# A nanobody against a minor capsid protein from Eubacteriales

The nanobody covered a patch of strands and adjoining loops on its target, a minor capsid protein from Eubacteriales. This surface mixed aromatic side chains with charged ones.

Target sequence: MRIRYKHKLFVRSYKVGYVKSETGAVTESLETGSFFYASLHPIDQRRWRDYATLRPIERHMIIPEGFPDVIQGDKLQMKGDRRMFRVTEARKYPSHMEIEVEVQP

Starting nanobody: EVQLVESGGGLVQAGGSLRLSCAASGSISSFKEMGWYRQAPGKQRVVVASITSSGTIKYSNSVKGRFTISRDNAKNTVYLQMNSLKPEDTAVYYCWLIDRDYDWYWGQGTQVTVSS

Predicted structure:
Amino acid sequence: MRIRYKHKLFVRSYKVGYVKSETGAVTESLETGSFFYASLHPIDQRRWRDYATLRPIERHMIIPEGFPDVIQGDKLQMKGDRRMFRVTEARKYPSHMEIEVEVQP
Amino acid sequence: EVQLVESGGGLVQAGGSLRLSCAASGSISSFKEMGWYRQAPGKQRVVVASITSSGTIKYSNSVKGRFTISRDNAKNTVYLQMNSLKPEDTAVYYCWLIDRDYDWYWGQGTQVTVSS
Repeated sequence: MRIRYKHKLFVRSYKVGYVKSETGAVTESLETGSFFYASLHPIDQRRWRDYATLRPIERHMIIPEGFPDVIQGDKLQMKGDRRMFRVTEARKYPSHMEIEVEVQP
Repeated sequence: EVQLVESGGGLVQAGGSLRLSCAASGSISSFKEMGWYRQAPGKQRVVVASITSSGTIKYSNSVKGRFTISRDNAKNTVYLQMNSLKPEDTAVYYCWLIDRDYDWYWGQGTQVTVSS
């Protein structure tokens, strides 16, 4: 079954690496990845039952064209959005891929 | 609005060199990052090289040591020097720019064909 895109976005992925400063401190570095088109869908929040803060965390499911090299821990940016999203899960199926993300604070 | 124009593509034999240029024009607020991605037919858009406004340069592993990105800030131009070209480097090469408002721009692309 071919998945229809609901809202087409242009997305950039990043691998996360680490670099040391001159003082030895380790900081996160965003490394190159790929660009891909994808659908951006909200996840149904009513199935999430549990958290004591009751603060919603913006989460989305990304349905990309093809099979970009994206795994848990990678980061995504979307055209027109200044926010960075962290990949919480990446699932590969025979015909498509599902990527779950949440906004970074 | 920003326009990006790529040039320098063409047909070259394996082992050869090409230099791509990308000129940015229009209403450019300060940019955060410029770079190059490539796409061969039926394949994904792979970031090849990037350079940030602070001068940080990154390359994909497939091109490290062979390609060099540079920029001329006075002209809002970025270059990609491609040496030791291989048939697998055959693709349309696109310049892209991300401005500080997180708007993204890319050009029409320039074809690079490396014959064996």

All structures and binding changes described here came from computational modelling, not measurement. Residues are numbered sequentially along each chain, without an antibody scheme. Each variant was made from and compared with the reference, the best design up to that point.

## I to T at position 98, D to N at position 103

Both replacements lay in the binder's CDR3, where I98 grazed target R12 and D103 had no steady partner. The model placed the variant below the reference. It found no reliable pose, and the sparse original contacts did not explain the decline.

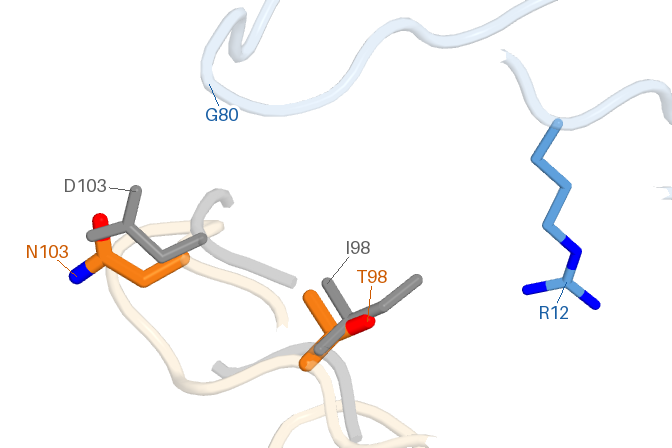
The replacements at 98 and 103 near target R12 and G80, overlaid on the reference pose, with old side chains gray, new ones orange and target residues blue. Only one of the repeated predictions is pictured each time, with dashes for its possible hydrogen bonds; the text counts only contacts that most of the models share.

## W to Q at position 104

Binder W104, in CDR3, rested against target F10, V11, R12, F35, Q77, M78 and K79. With glutamine there, predicted binding was sharply reduced. No dependable pose emerged, probably because a slim polar side chain could not cover this broad site.

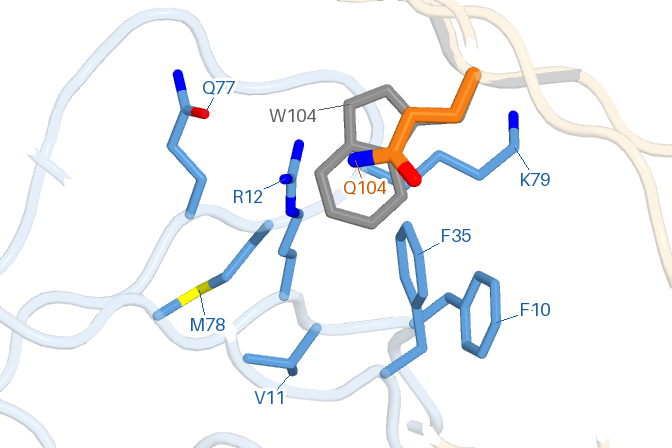
W to Q at position 104, overlaid on the reference pose beside target F10, R12 and F35.

## Y to Q at position 102

Binder Y102, also in CDR3, lay against target R82 and made a backbone hydrogen bond with G80. Relative to the reference, glutamine seemed to strongly disfavor complex formation in the model. The pose became uncertain. Aromatic rings pair well with arginine, and that pairing may have been missed.

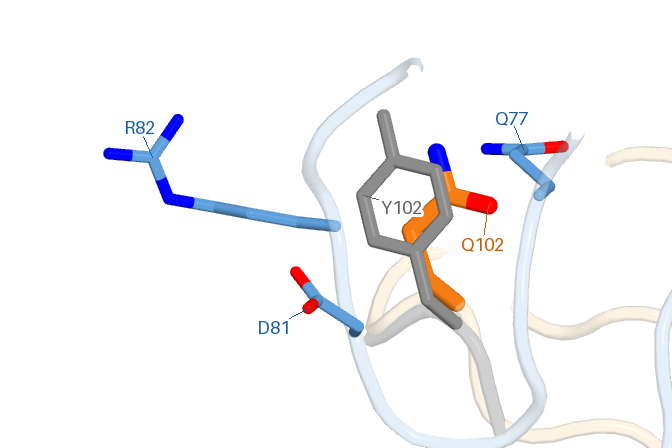
Y to Q at position 102, overlaid on the reference pose beside target Q77, D81 and R82.

## E to R at position 33, D to E at position 103

Binder E33, in CDR1, formed a salt bridge with target R12, while D103 had no lasting contact. The two replacements appeared highly unfavorable to predicted binding and gave no trustworthy pose. Repulsion between two arginines was a plausible cause, though neither replacement was tested alone.

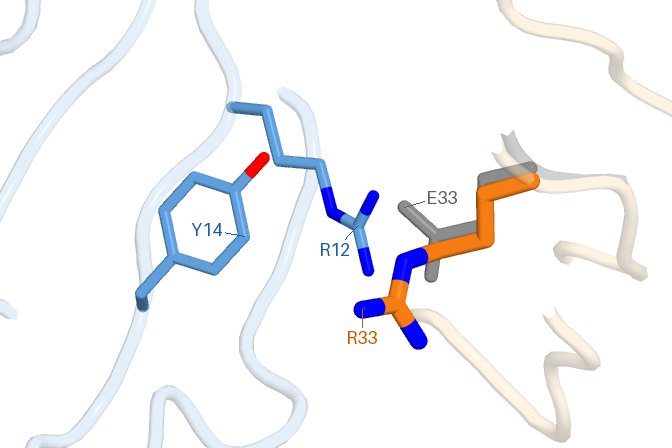
E to R at position 33, overlaid on the reference pose beside target R12 and Y14.

## W to E at position 104

Glutamate replaced the binder tryptophan lying across target F10, F35 and their neighbors. This variant was predicted to underperform the reference badly, and it had no settled pose. Although target R12 and K79 were close, a negative charge apparently could not substitute for ring packing.

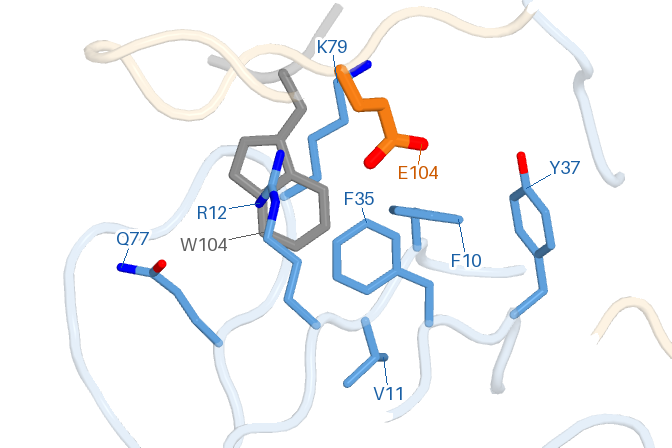
W to E at position 104, with target F10, R12, F35 and K79.

## S to L at position 50

Binder S50, in CDR2, only brushed target R12 and T32. The calculation put the leucine variant below the reference. Its placement was uncertain, and the larger side chain may have crowded a tight space.

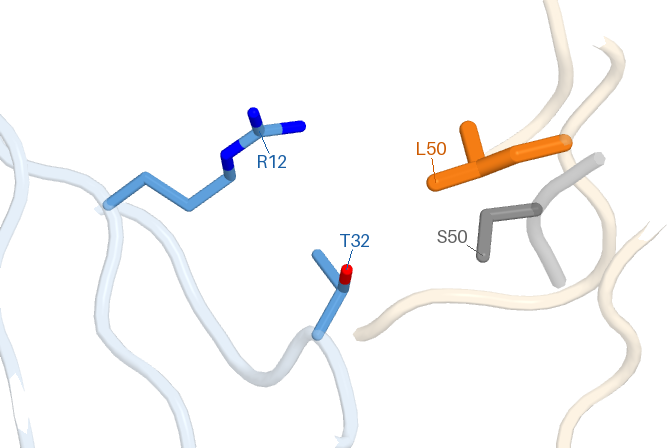
S to L at position 50, with target R12 and T32.

## Y to F at position 59, W to F at position 104

Binder Y59, in CDR2, grazed target T32, while W104 covered the site around F10 and F35. Predicted binding fell steeply after both became phenylalanine. No reliable pose was found. Both positions had kept a ring, and the loss could not be assigned to either.

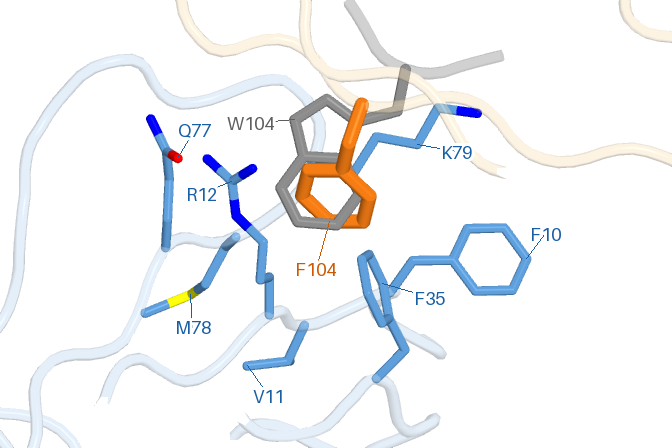
W to F at position 104, with target F10, R12, F35 and M78.

## Y to L at position 59, W to S at position 104

This variant exchanged the same binder residues, one skimming target T32 and the other spanning F10 and F35. Compared with the reference, the pair was predicted to work strongly against complex formation. No clear pose resulted. Serine probably left much of the site uncovered, although leucine may have contributed.

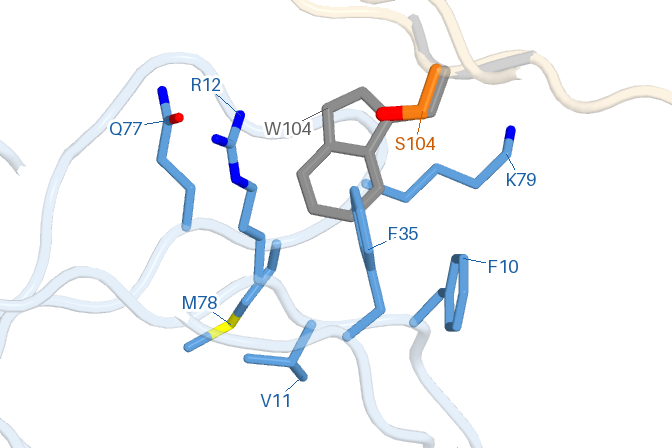
W to S at position 104, overlaid on the reference pose beside target F10, R12 and F35.

## W to Y at position 96

Binder W96, in CDR3, pressed against target R12 and F35. Tyrosine appeared highly favorable to predicted binding, and this variant became the reference.

Y96 still lay against F35 but now hydrogen-bonded to R12. Binder V47 gained a backbone hydrogen bond to target T32 and lost contact with S34. Tyrosine probably suited both neighbors, offering a ring to the phenylalanine and a hydroxyl to the arginine.

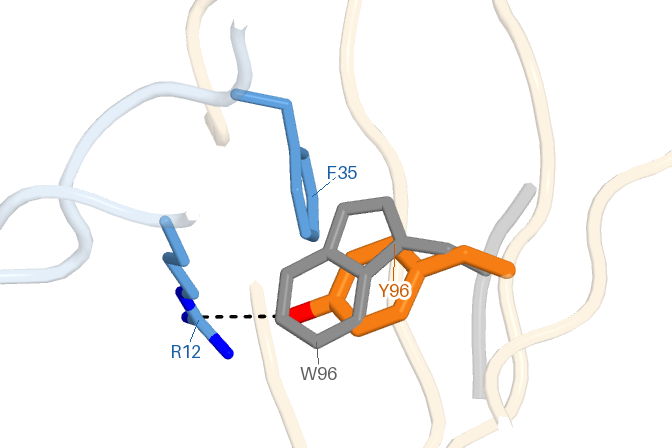
W to Y at position 96, with target R12 and F35.

## E to T at position 33, Y to G at position 96

Binder E33 and Y96 both engaged target R12, and Y96 also touched F35. With threonine and glycine in place, the binder was expected to fall far short of the reference. Its pose was unresolved, plausibly because R12 had lost two polar partners at once.

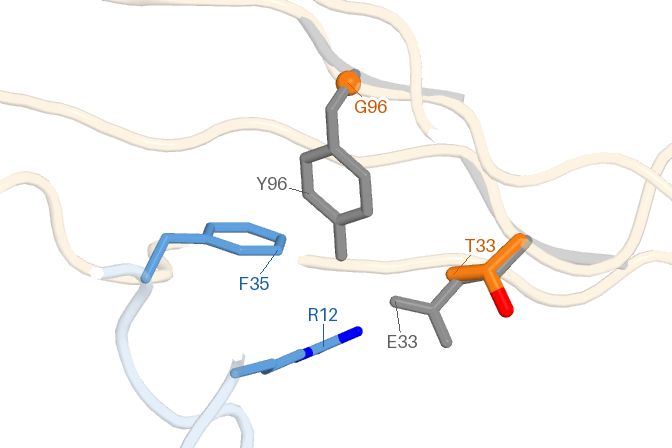
The replacements at 33 and 96, overlaid on the reference pose beside target R12 and F35.

## W to R at position 104

In the current reference, binder W104 kept its broad packing and also made a backbone hydrogen bond to target K79. The model ranked arginine there far below the reference, without a dependable pose. It removed the ring and probably brought positive charge too near target R12 and K79.

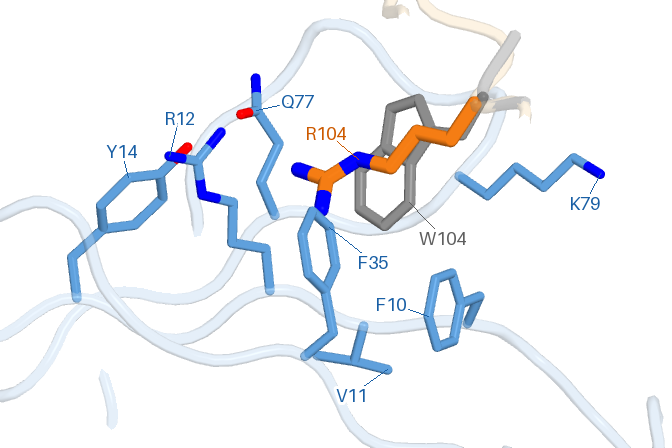
W to R at position 104, overlaid on the reference pose beside target R12, F35 and K79.

## E to G at position 33, Y to K at position 59

Binder E33 supplied the salt bridge to target R12, whereas Y59 hardly reached T32. After these replacements, predicted binding dropped greatly and no firm pose remained. Losing the salt bridge was a likely contributor, but the lysine's effect could not be separated.

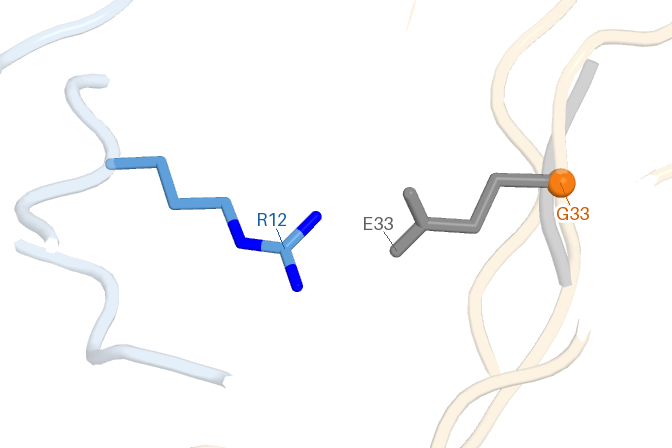
E to G at position 33, overlaid on the reference pose beside target R12.

## I to T at position 98, Y to V at position 102

Binder I98 lightly touched target R12, and Y102 now lay against G80, D81 and R82. Relative to the reference, the pair seemed to strongly disfavor the modelled complex.

T98 had no steady contact. V102 kept the backbone bond with G80 and still touched R82, but no longer packed against G80 or D81. Binder V47 also lost its bond to target T32. Valine may have covered too little of the loop, though threonine could have shared responsibility.

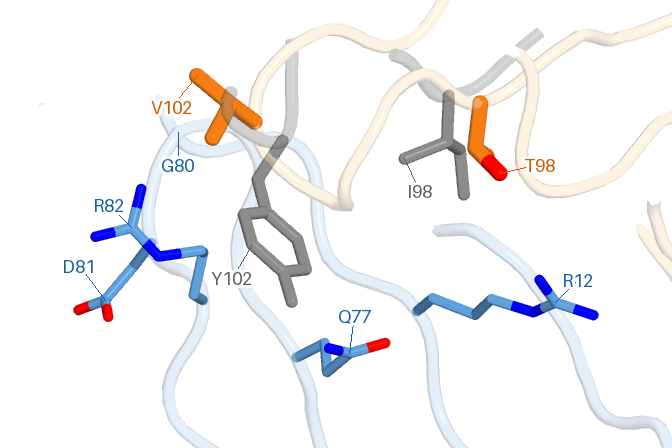
The replacements at 98 and 102, with target R12, G80, D81 and R82.

## K to F at position 58

Binder K58, in CDR2, hydrogen-bonded to the backbone of target L30. Phenylalanine appeared very unfavorable to predicted binding and yielded no convincing pose. Its ring could not donate that bond and probably suited this polar edge poorly.

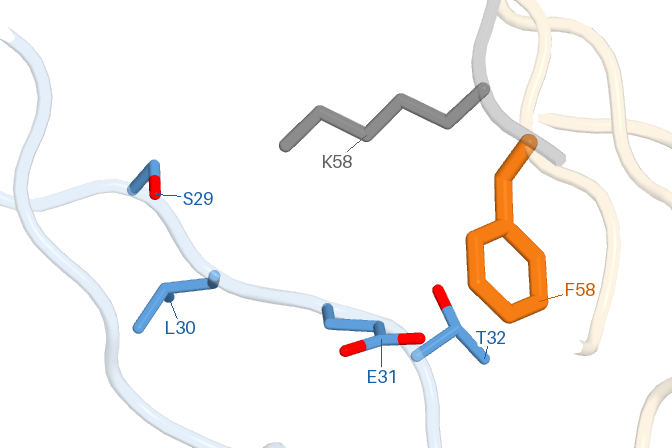
K to F at position 58, with target S29, L30, E31 and T32.

## Y to F at position 59, Y to R at position 96

Binder Y59 skimmed target T32, while Y96 bridged R12 and F35. With both replaced, the binder was predicted to trail the reference by a wide margin, and its pose was indeterminate. Arginine may have repelled R12, although it was not tested alone.

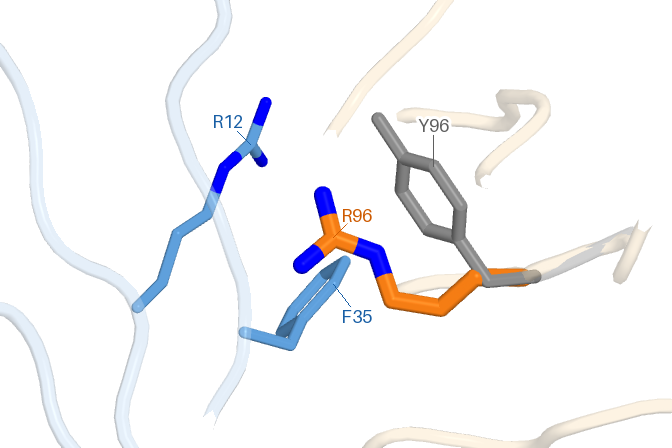
Y to R at position 96, overlaid on the reference pose beside target R12 and F35.

## Y to W at position 102, W to F at position 104

Binder Y102 lay along target G80 to R82, and W104 occupied the site around F10 and F35. The model placed this variant above the reference, and both replacements were carried forward.

W102 packed against target Q77 and R82 and retained the backbone bond with G80. F104 preserved all of tryptophan's partners. Binder E33 gained packing and a hydrogen bond with target Y14, V47 reached R12, and K58 lost its bond to L30. Redistributing ring size may have improved the fit. The earlier phenylalanine variant had differed at 59, 96 and 102, so context apparently mattered.

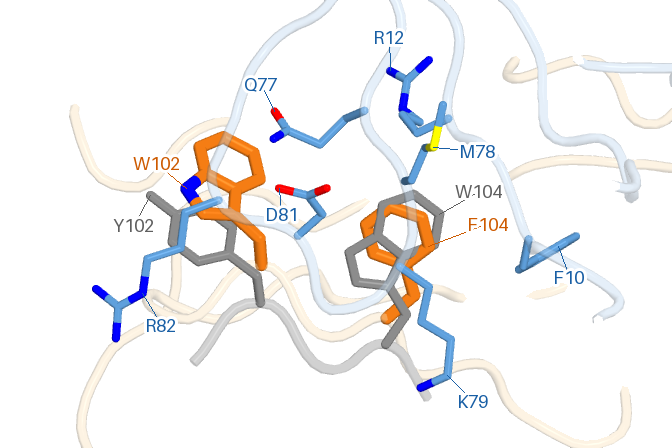
The replacements at 102 and 104, with target F10, R12, Q77, K79 and R82.

## F to W at position 104

Binder F104 covered the site around target F10 and F35 and made a backbone hydrogen bond to K79. Restoring tryptophan reduced predicted binding, so phenylalanine stayed.

The packing partners were unchanged, but the K79 bond disappeared. Binder W102 gained contact with target G80, while E33 lost Y14 and K58 lost its packing against E31. In this background, the smaller ring probably let the binder seat better.

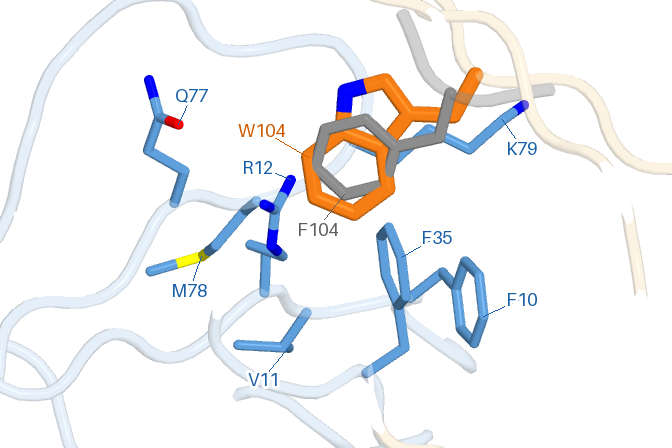
F to W at position 104, with target F10, R12, F35 and K79.

## The final design

The best design carried W to Y at position 96, Y to W at position 102 and W to F at position 104. It was predicted to bind far better than the starting nanobody, with a confidently modelled interface.

Final nanobody: EVQLVESGGGLVQAGGSLRLSCAASGSISSFKEMGWYRQAPGKQRVVVASITSSGTIKYSNSVKGRFTISRDNAKNTVYLQMNSLKPEDTAVYYCYLIDRDWDFYWGQGTQVTVSS

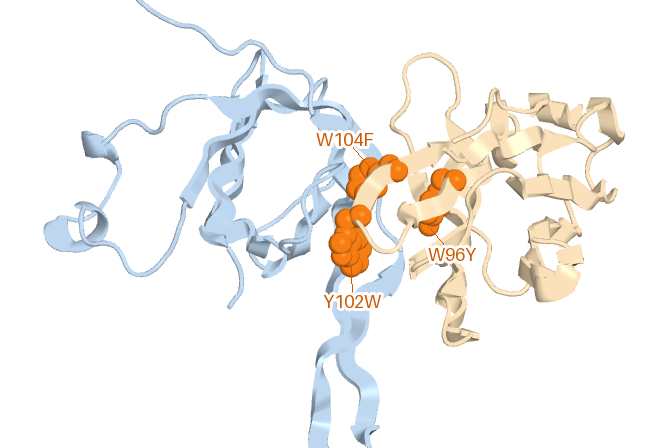
The final complex, with the target pale blue, the binder pale orange and side chains differing from the start as orange spheres.

## What the predictions favored for this target

The predictions favored three aromatic residues in the binder's CDR3. Position 96 suited tyrosine, which reached both target R12 and F35. Position 104 needed a ring across F10 and F35, preferably phenylalanine when Y96 and W102 were present. Position 102 suited a ring against R82, although tryptophan's own advantage was not isolated.

Charged partners surrounded these rings. In the final model, binder E33 paired with target R12, K58 with E31, D101 with R82 and D103 with K79. Binder framework residues R45 and V47, never varied, made backbone bonds with target F35 and G33.

The predictions argued against small, polar or charged side chains at 104, glutamine at 102, leucine at 50 and phenylalanine at 58. Every variant that removed E33 or put arginine near target R12 also fared poorly, though most carried a second replacement.